Substitutions in an antibody Fv modelled against a YmaF-like protein

The target is a YmaF-like protein from Fonticella tunisiensis, possibly a single domain of it. The site spans several strands and their neighbouring loops, including the C-terminal end of the sequence, and mixes aromatic, aliphatic and acidic side chains.

Target sequence: MICGHTHYYEGITSCEHGHVHGFAGFTSYAPDTPGHVHYIRGVTTYNNGHVHEYCFYTCPAVPLPGGGHTHLIKGKTAYAAGHIHRMKVYSSDEIM

Starting Fv: VH: EVQLQESGPGLAKPSQTLSLTCSVTGSSITDYTWNWIRKFPGNKLEYMGYINYDGETVYNPSLKSQISITRDTSKNHYYLQLNSVTTEDTATYYCARRHLLRYDMDVWGTGTTVTVSS VL: DIVLTQSPASLPVSLGQRATISCRASKSSNSNGRNVVHWYQQKPGQPPKPLIYLNSKLASGVPARFSGSGSGTDFTLNIHPVEEEDAATYYCQHLSLHNRTFGGGTKLEIK

Structure prediction before any mutation:
Amino acid sequence: MICGHTHYYEGITSCEHGHVHGFAGFTSYAPDTPGHVHYIRGVTTYNNGHVHEYCFYTCPAVPLPGGGHTHLIKGKTAYAAGHIHRMKVYSSDEIM
Amino acid sequence: EVQLQESGPGLAKPSQTLSLTCSVTGSSITDYTWNWIRKFPGNKLEYMGYINYDGETVYNPSLKSQISITRDTSKNHYYLQLNSVTTEDTATYYCARRHLLRYDMDVWGTGTTVTVSS
Amino acid sequence: DIVLTQSPASLPVSLGQRATISCRASKSSNSNGRNVVHWYQQKPGQPPKPLIYLNSKLASGVPARFSGSGSGTDFTLNIHPVEEEDAATYYCQHLSLHNRTFGGGTKLEIK
């Protein structure tokens, strides 16, 4: 039995140098302890001739009315093609 | 209470551009992700694409060459444009809001039927 | 692209019995992890309504006789006990950035 959970996330990056990228994935697994975090790691969609990798921790869990929780995902992609993009979304509710 | 209502021409001819409007009340289109879905005769559903709170769009790759989703934030409307329609585009078209945290489509319009025939 | 195959296409069930609807994804995972589905209920003359989200969670106002389960490629919607108002078409939908494909639908009929 797995005691941890994950979250789905998706979004569109900030517009930089005239373009954006899509991103989607699942967080790492983590136990549901107060204030826990997850990490995310992935690669954006291809656009404008390139992709960006990303890897960073979510913000701490935010409880939802009626149970469950979410995480703010706020960070930057790795440099590629001379720039970065910003990522900012709330994750889904937890997935067991 | 959040309400979505589609409006459109009802009838279109092949090769025309189909234009639909989703009127949104009770929620700002700058706060959520706003989607178009259609239901074909025979009850198959197809996801078409969305416009997000920033005005950025994501489209179903199968429709990419035909589809455009735009918005007018002052009217709180968003729009579907489908170019070069054929009889295969005959469907009931729905607009829908994506729930911020559930990621499902939590509020749907009542749907508008468009028939494409010569 | 992920294709969702629902079965059966038509499901006659007696009141009080269990209805089991299957949704199968064409691939075991994509580059970012796992398959996740939502379920919707649609009655004639109405738009689809949320039923189950993120595989197994009940949408607001959905009775506990509905349940969702599954992982990998195989997902199931269960209704037990089936009641008269459950006659409807049920759709699964894949959670993904671009396609968000729907299954072909299952029409539940009370016999």
């Amino acid at each position: 039995m797995i005691c941890g959970h994950t979250h789905y996330y998706e979004g569109i990056t900030s517009c930089e140098h005239g373009h954006v990228h899509g991103f989607a994935g699942f967080t790492s697994y983590a136990p549901d302890t107060p204030g826990h975090v997850h990490y995310i790691r992935g690669v954006t969609t291809y656009n404008n001739g390139h992709v960006h990798e990303y890897c960073f921790y979510t913000c701490p869990a935010v409880p939802l009315p009626g149970g469950g929780h979410t995480h703010l995902i706020k960070g930057k992609t790795a440099y590629a093609a001379g720039h970065i993009h910003r990522m900012k979304v709330y994750s889904s509710d937890e997935i067991m | 209470e959040v309400q979505l209502q589609e409006s459109g021409p009802g009838l279109a001819k092949p090769s025309q551009t189909l234009s639909l409007t989703c009127s949104v009340t009770g929620s700002s289109i700058t706060d959520y992700t706003w989607n178009w879905i259609r239901k074909f005769p025979g009850n198959k559903l197809e996801y078409m694409g969305y416009i997000n709170y920033d005005g950025e769009t994501v489209y179903n790759p199968s429709l990419k060459s035909q589809i455009s989703i735009t918005r007018d934030t002052s009217k709180n409307h968003y729009y579907l444009q489908l170019n070069s329609v054929t009889t295969e585009d005959t469907a009931t078209y729905y607009c829908a809001r994506r729930h911020l945290l559930r990621y499902d489509m939590d509020v749907w319009g009542t749907g508008t039927t468009v028939t494409v025939s010569s | 692209d992920i294709v969702l195959t629902q079965s059966p296409a038509s499901l006659p069930v007696s009141l009080g019995q269990r209805a089991t609807i299957s949704c199968r994804a064409s691939k075991s995972s994509n580059s970012n992890g796992r398959n996740v589905v939502h379920w919707y209920q649609q009655k004639p003359g109405q738009p689809p309504k949320p039923l189950i989200y993120l595989n197994s969670k009940l949408a607001s106002g959905v009775p506990a006789r509905f349940s969702g389960s599954g992982s990998g490629t195989d997902f199931t919607l269960n209704i037990h006990p089936v009641e008269e108002e459950d006659a409807a078409t049920y759709y699964c939908q894949h959670l993904s950035l671009h396609n968000r494909t729907f299954g072909g639908g299952t029409k539940l009929e009370i016999k």

Binder residues carry the prefix HC for the heavy chain or LC for the light chain, and residues without a prefix belong to the target. Numbering runs sequentially along each chain and follows no antibody scheme. All structures and outcomes here are computed, and none is measured. Each variant is built on the reference, the best design so far, which is initially the starting Fv.

The first variant combines LC Y53K, in the framework, with LC L95F, in CDR-L3, and the modelled interface deteriorates. LC Tyr53 makes a hydrogen bond to target Asp93, whereas the lysine only grazes that residue despite its complementary charge. The phenylalanine keeps the leucine's contact with Tyr8 and adds Glu10, but HC Leu101 loses its backbone hydrogen bond to Asp93. A weaker hold on Asp93 may be the cause, although the two substitutions cannot be judged separately. Neither is kept.

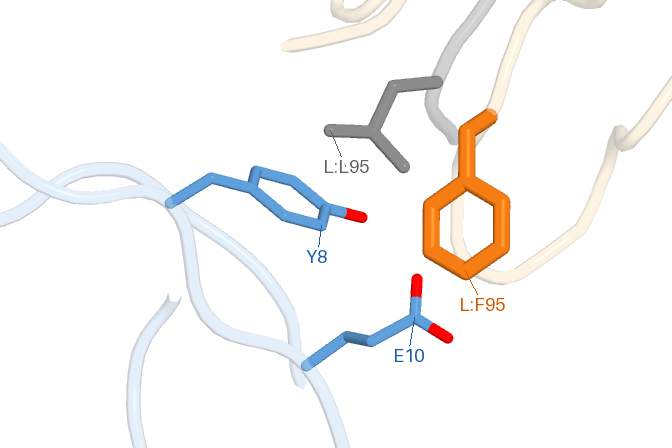
LC L95F beside target Tyr8 and Glu10, with the old side chain in gray, the new one in orange and target residues in blue. These views use one predicted model apiece and draw its polar contacts as dashes; the discussion ignores those that don't recur across predictions.

LC V36T, in CDR-L1, leaves predicted binding about the same. The valine rests against target Phe26, while threonine, similar in shape but more polar, makes only glancing contact. LC Leu54 also slips away from Ser92 and Asp93. These losses appear tolerable, but with nothing gained the valine stays.

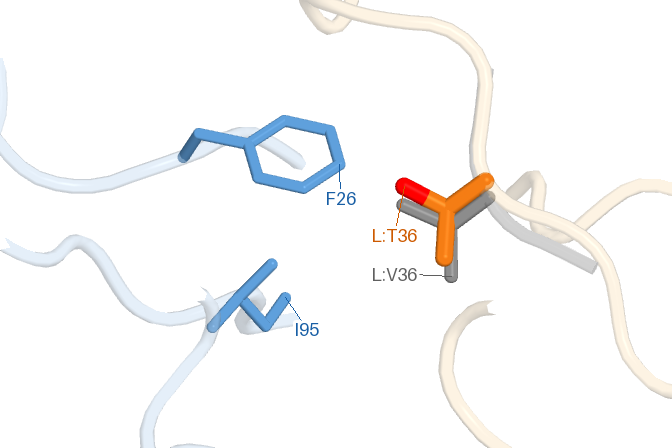
LC V36T with target Phe26 and Ile95.

Pairing LC N32Y in CDR-L1 with LC L97I in CDR-L3 makes no appreciable difference to predicted binding. The tyrosine lies against target Ala24, replacing the asparagine's hydrogen bond to that residue's backbone. The isoleucine retains Glu10 and Gly22 and extends to Phe23 and Ala24, while LC Lys57 moves its salt bridge from Glu94 to Asp93. Broader packing may simply offset the lost hydrogen bond. The reference is unchanged.

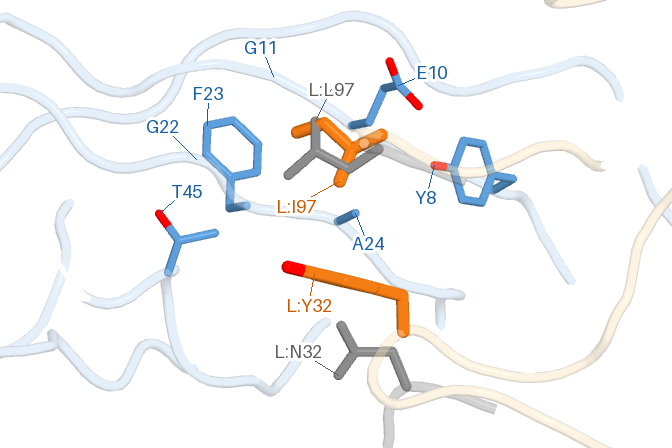
LC L97I and LC N32Y among target residues including Glu10, Gly22, Phe23 and Ala24.

HC Y103R, in CDR-H3, is predicted to diminish binding. The tyrosine sits against target Tyr8, Glu10 and Ser92 and forms a hydrogen bond with the backbone of Tyr90. Arginine preserves that bond and the Ser92 contact but gives up Tyr8 and Glu10, forming no salt bridge with the latter. This suggests that a flat ring suits the spot better than a flexible, charged chain, and the tyrosine is retained.

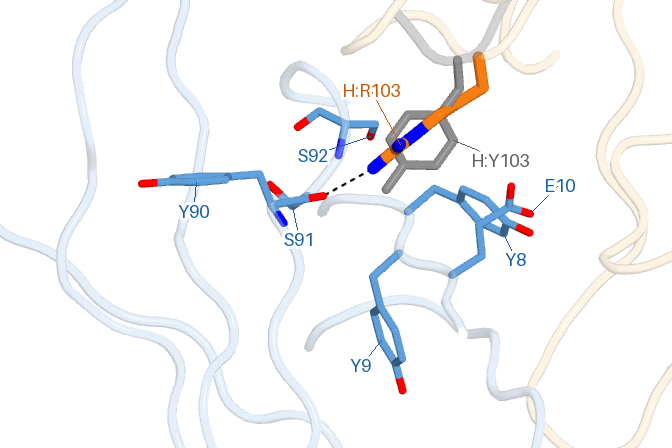
HC Y103R with target Tyr8, Glu10, Tyr90 and Ser92.

With LC Y53F and the adjacent CDR-L2 substitution LC L54P, the modelled interface deteriorates sharply. Phenylalanine lacks the hydroxyl that bonds to target Asp93 and finds no lasting contact. Proline keeps the leucine's contact with Ile95 but loses Ser92 and Asp93, and it may also constrain the loop. Both changes withdraw from Asp93, a plausible cost that new contacts elsewhere do not repay. The pair is discarded.

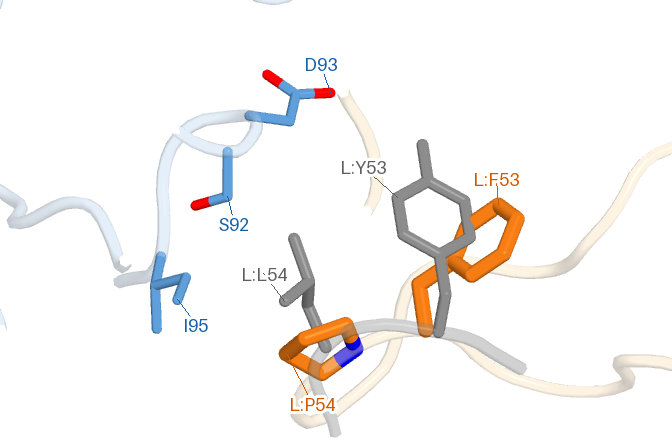
LC L54P and LC Y53F near target Ser92, Asp93 and Ile95.

Predicted binding holds roughly level with LC R100W, in CDR-L3. The arginine's salt bridge to target Glu10 disappears, and the tryptophan does not settle against the target. Meanwhile the heavy chain gains contacts with Ile12, Cys15 and Tyr9, although HC Leu101 loses its hold on Thr70 and Asp93. The salt bridge may be dispensable because HC Arg98 also pairs with Glu10. The reference keeps its arginine.

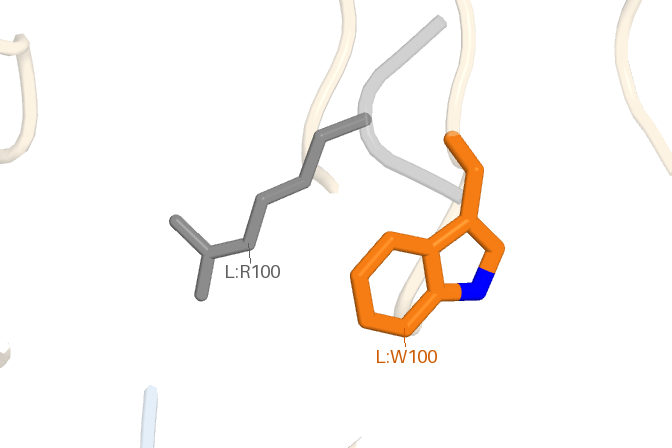
LC R100W, with the old binder laid onto the new pose and no target residue close enough to be drawn.

HC R98K, in CDR-H3, is essentially neutral in the prediction. Lysine forms a salt bridge with target Glu10 just as arginine does, which suggests that either positive side chain can serve. Elsewhere, new light-chain packing against Tyr8 accompanies lost hydrogen bonds to Tyr29 and Asp93. The substitution is not carried forward.

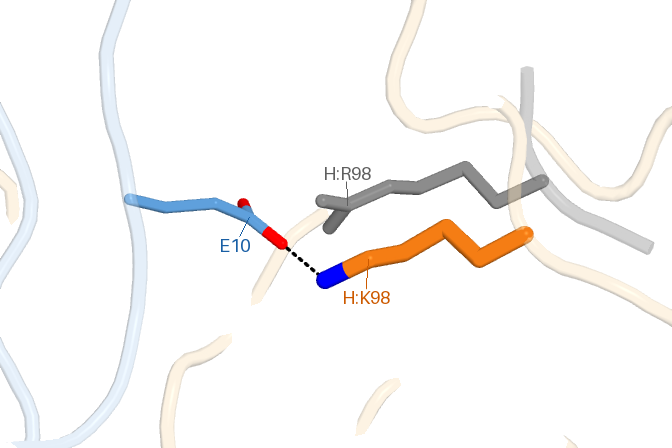
HC R98K next to target Glu10.

HC L101H, also in CDR-H3, is predicted to boost binding. The leucine touches target Leu64 and Thr70, and its backbone bonds to the backbone of Asp93. Histidine keeps Leu64 and the backbone bond, gives up Thr70, and both leans against Asp93 and makes a further hydrogen bond to it. A ring with polar nitrogens seems well matched to a spot between a hydrophobic residue and an acid. In addition, HC Tyr103 reaches Ser91 and LC Arg34 bonds to the backbone of Met96. This variant becomes the reference.

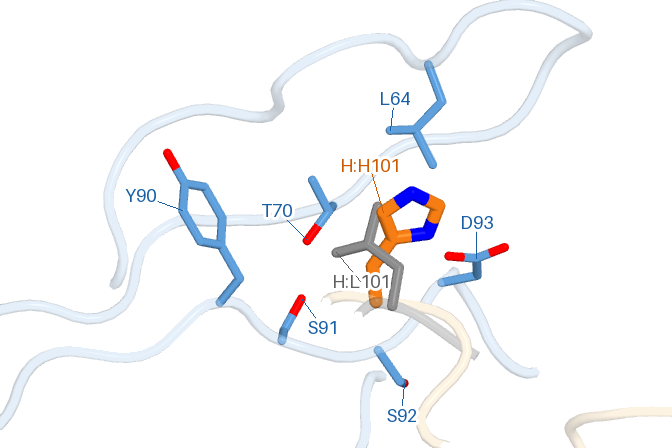
HC L101H with target Leu64, Thr70 and the stretch from Tyr90 to Asp93.

On this background, LC K57D in CDR-L2 causes the modelled interface to deteriorate. The lysine lies along target Asp93, bonds to the backbone of Glu94 and forms a salt bridge with its side chain. Aspartate maintains none of this, probably because it is short and carries the same charge as both target residues. The lysine stays.

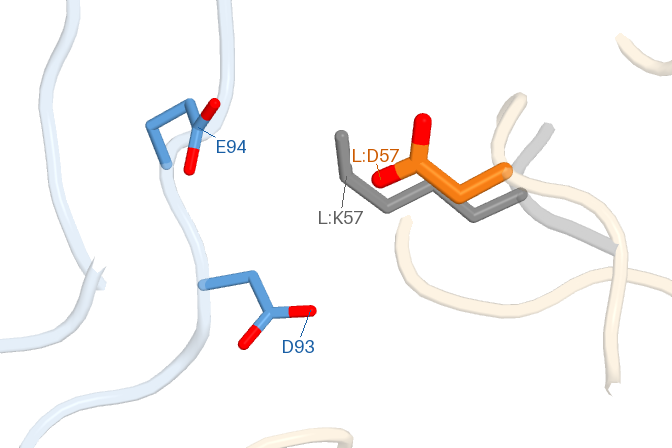
LC K57D with target Asp93 and Glu94.

Together, HC H101N and LC L54A are predicted to diminish binding greatly. The asparagine still touches target Leu64, but it bonds to Thr70 and the backbone of Ser91 and abandons the histidine's contacts with Asp93. Alanine appears too small to reach Ser92 and Asp93 as the leucine does, and LC Lys57 loses its salt bridge to Glu94. Both chains thus loosen around the acidic end of the target, though the share owed to each substitution is unknown. Both are dropped.

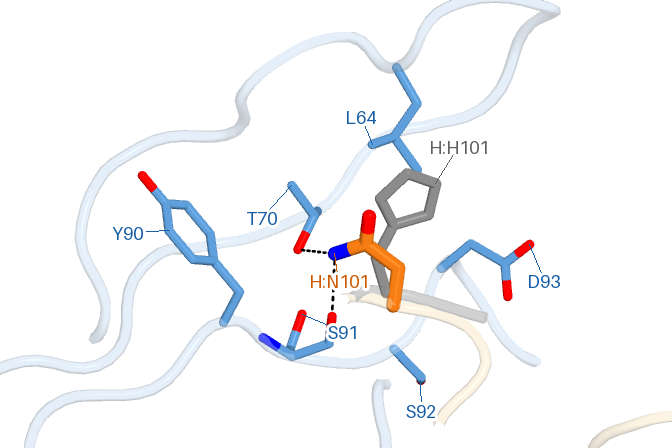
HC H101N among target Leu64, Thr70, Ser91 and Asp93.

The next variant joins the reversion HC H101L to LC R100Y, and the modelled interface deteriorates severely. The restored leucine keeps only the backbone bond to target Asp93. The tyrosine offers Glu10 a hydrogen bond in place of a salt bridge, and HC Tyr53 loses its bond to the backbone of Lys88. Undoing a favorable substitution probably explains part of the decline, but the effect of LC R100Y is not isolated. The reference stands.

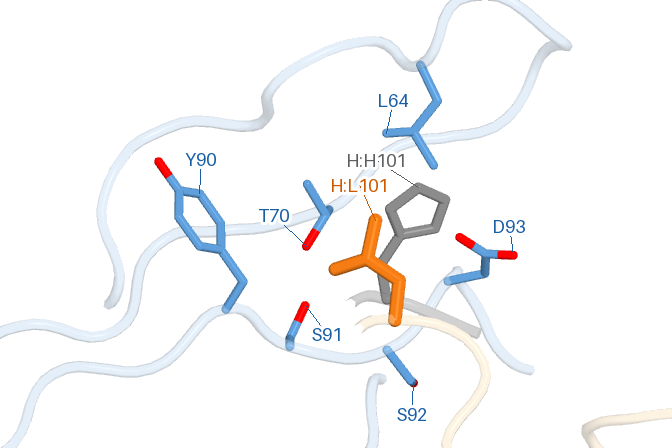
HC H101L with target Leu64, Thr70, Ser92 and Asp93.

LC K57N is predicted to diminish binding. The asparagine loses the lysine's contacts with target Asp93 and Glu94, and LC Arg34 no longer bonds to Met96. Since asparagine is neutral, charge repulsion cannot be the whole explanation at this position. The lysine's reach and positive charge seem to be useful in themselves, and it is retained.

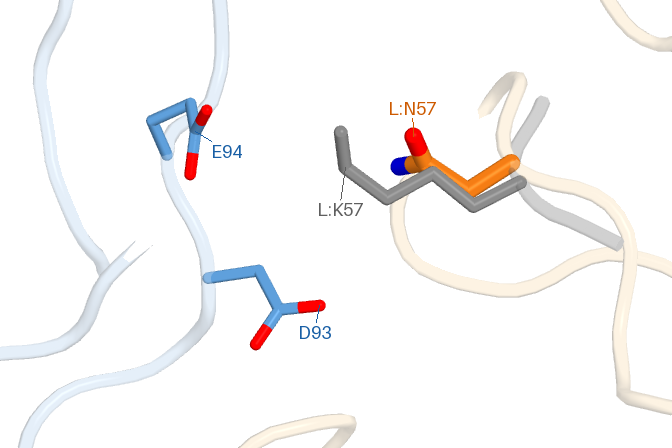
LC K57N with target Asp93 and Glu94.

HC Y103P brings a large deterioration of the modelled interface. Of the tyrosine's partners, proline keeps only target Tyr8, losing Glu10, Ser91, Ser92 and the bond to Tyr90. Nearby, HC His101 loses its packing and side-chain hydrogen bond with Asp93. Proline removes the aromatic surface and restricts the backbone, so it may disturb CDR-H3 beyond its own position. It is not adopted.

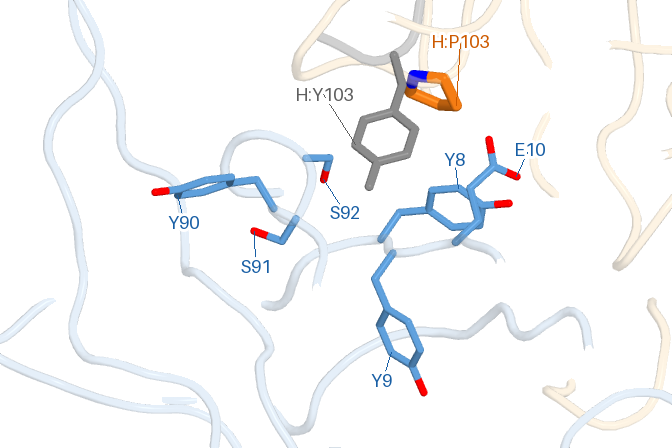
HC Y103P with target Tyr8 to Glu10 and Tyr90 to Ser92.

For LC K57E, the prediction is strongly diminished binding. Glutamate makes no stable contact where lysine engages target Asp93 and Glu94. Repulsion between acids is a likely contributor, though the contacts do not explain why it fares worse than aspartate. The reference again keeps its lysine.

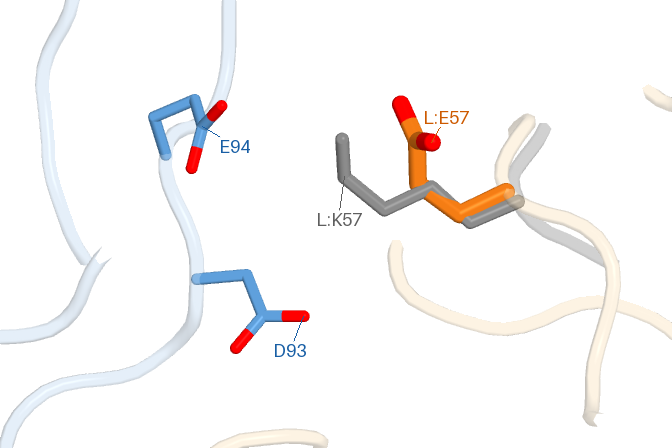
LC K57E with target Asp93 and Glu94.

When HC V58I in CDR-H2 is combined with LC H98E in CDR-L3, the modelled interface improves. Isoleucine rests on target Ile12 as valine does, and its extra carbon may fill that hydrophobic contact more fully. LC His98 only brushes Thr45, and the glutamate has no persistent partner. HC Arg98 gains packing against Glu10, yet the side chains of HC His101 and LC Tyr53 lose their hydrogen bonds to Asp93. The contacts do not clearly account for the gain, and neither substitution can be credited alone. Both enter the new reference.

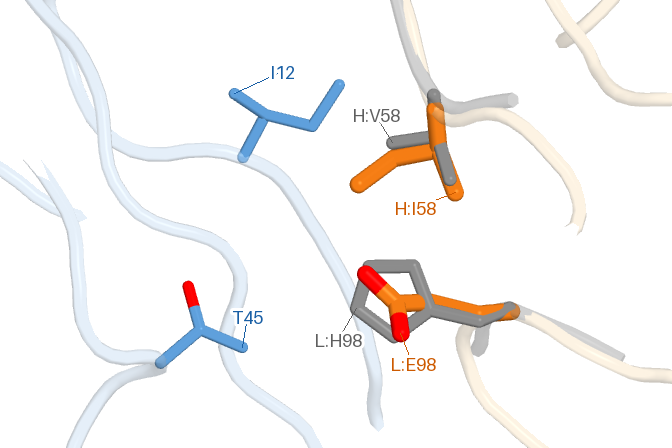
HC V58I and LC H98E with target Ile12 and Thr45.

LC V36L has little net effect on predicted binding. The larger leucine keeps target Phe26 and also reaches Tyr8 and Ile95, while HC His101 recovers its side-chain bond to Asp93. However, LC Leu54 loses Ile95 and HC Arg98 loses its packing against Glu10, so contact may be mostly redistributed. Valine remains in the reference.

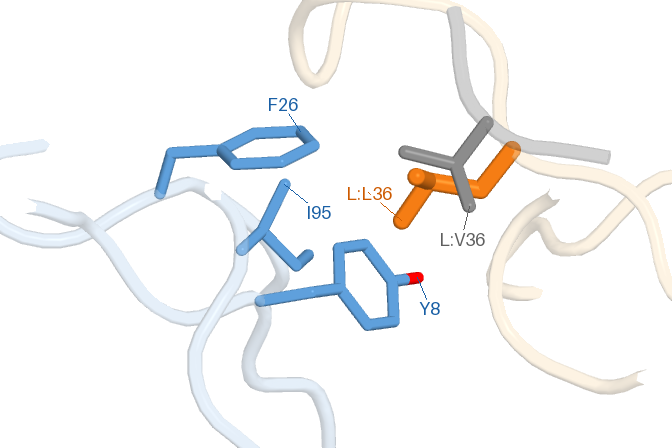
LC V36L among target Tyr8, Phe26 and Ile95.

With HC Y103F, predicted binding is about unchanged. Removing the hydroxyl removes the bond to the backbone of target Tyr90, but the ring still meets Tyr8, Glu10, Ser91 and Ser92, and HC His101 gains contacts with Thr70 and Tyr90. Arginine at this position keeps the hydrogen bond and fares worse, so the comparison points to the aromatic ring as the more important feature. The tyrosine stays.

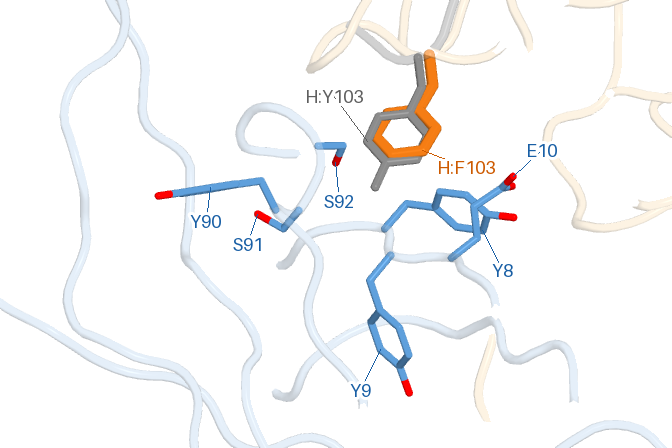
HC Y103F with target Tyr8, Glu10, Tyr90, Ser91 and Ser92.

HC E56N, in CDR-H2, neither boosts nor diminishes predicted binding appreciably. The glutamate lies against target Ile12 and Val20, and the shorter asparagine keeps only Ile12. Neither the negative charge nor the Val20 contact seems to matter much, and the substitution is left out.

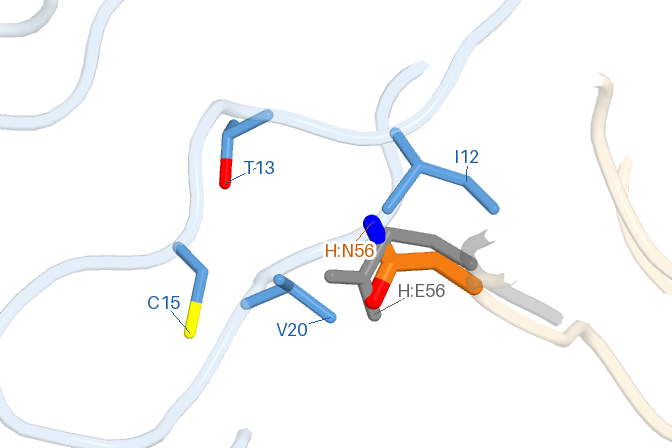
HC E56N near target Ile12, Thr13, Cys15 and Val20.

The best design overall carries HC V58I, HC L101H and LC H98E. Its modelled interface is greatly improved over that of the starting Fv and is predicted with confidence.

Final Fv: VH: EVQLQESGPGLAKPSQTLSLTCSVTGSSITDYTWNWIRKFPGNKLEYMGYINYDGETIYNPSLKSQISITRDTSKNHYYLQLNSVTTEDTATYYCARRHLHRYDMDVWGTGTTVTVSS VL: DIVLTQSPASLPVSLGQRATISCRASKSSNSNGRNVVHWYQQKPGQPPKPLIYLNSKLASGVPARFSGSGSGTDFTLNIHPVEEEDAATYYCQHLSLENRTFGGGTKLEIK

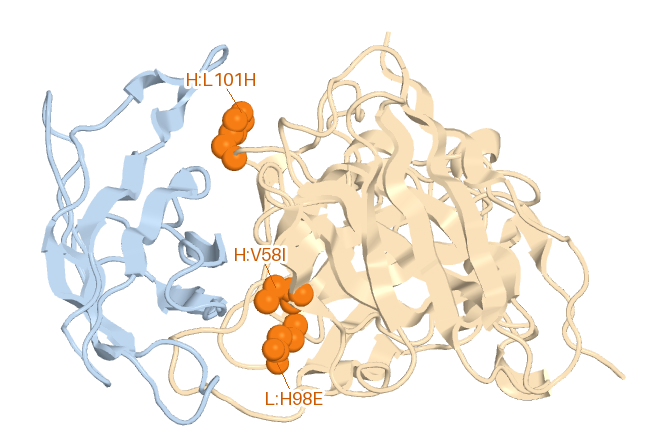
The whole final complex, with the target in pale blue, the binder in pale orange and the side chains of HC V58I, HC L101H and LC H98E as orange spheres.

Against this target, the predictions favor a binder that holds the stretch from Ser92 to Ile95 with both chains. At HC position 101 they prefer histidine to leucine, beside Leu64 and with a backbone bond to Asp93, although its side-chain hydrogen bond comes and goes and is absent from the final model. At LC position 57 they favor the long, positive lysine facing Asp93 and Glu94. LC Leu54 also looks worth keeping, with the caution that it is only ever replaced alongside another substitution.

On the strands, the predictions favor an aromatic ring at HC position 103, either tyrosine or phenylalanine, against Tyr8 and Glu10. Arginine or lysine at HC position 98 supplies a positive partner for Glu10, and isoleucine at HC position 58, against Ile12, is favored in combination with LC Glu98. HC position 56 and LC position 36 tolerate the alternatives tried. The changes to avoid are an acid or a short neutral side chain at LC position 57, arginine or proline at HC position 103, and paired substitutions that strip packing from Ser92 and Asp93.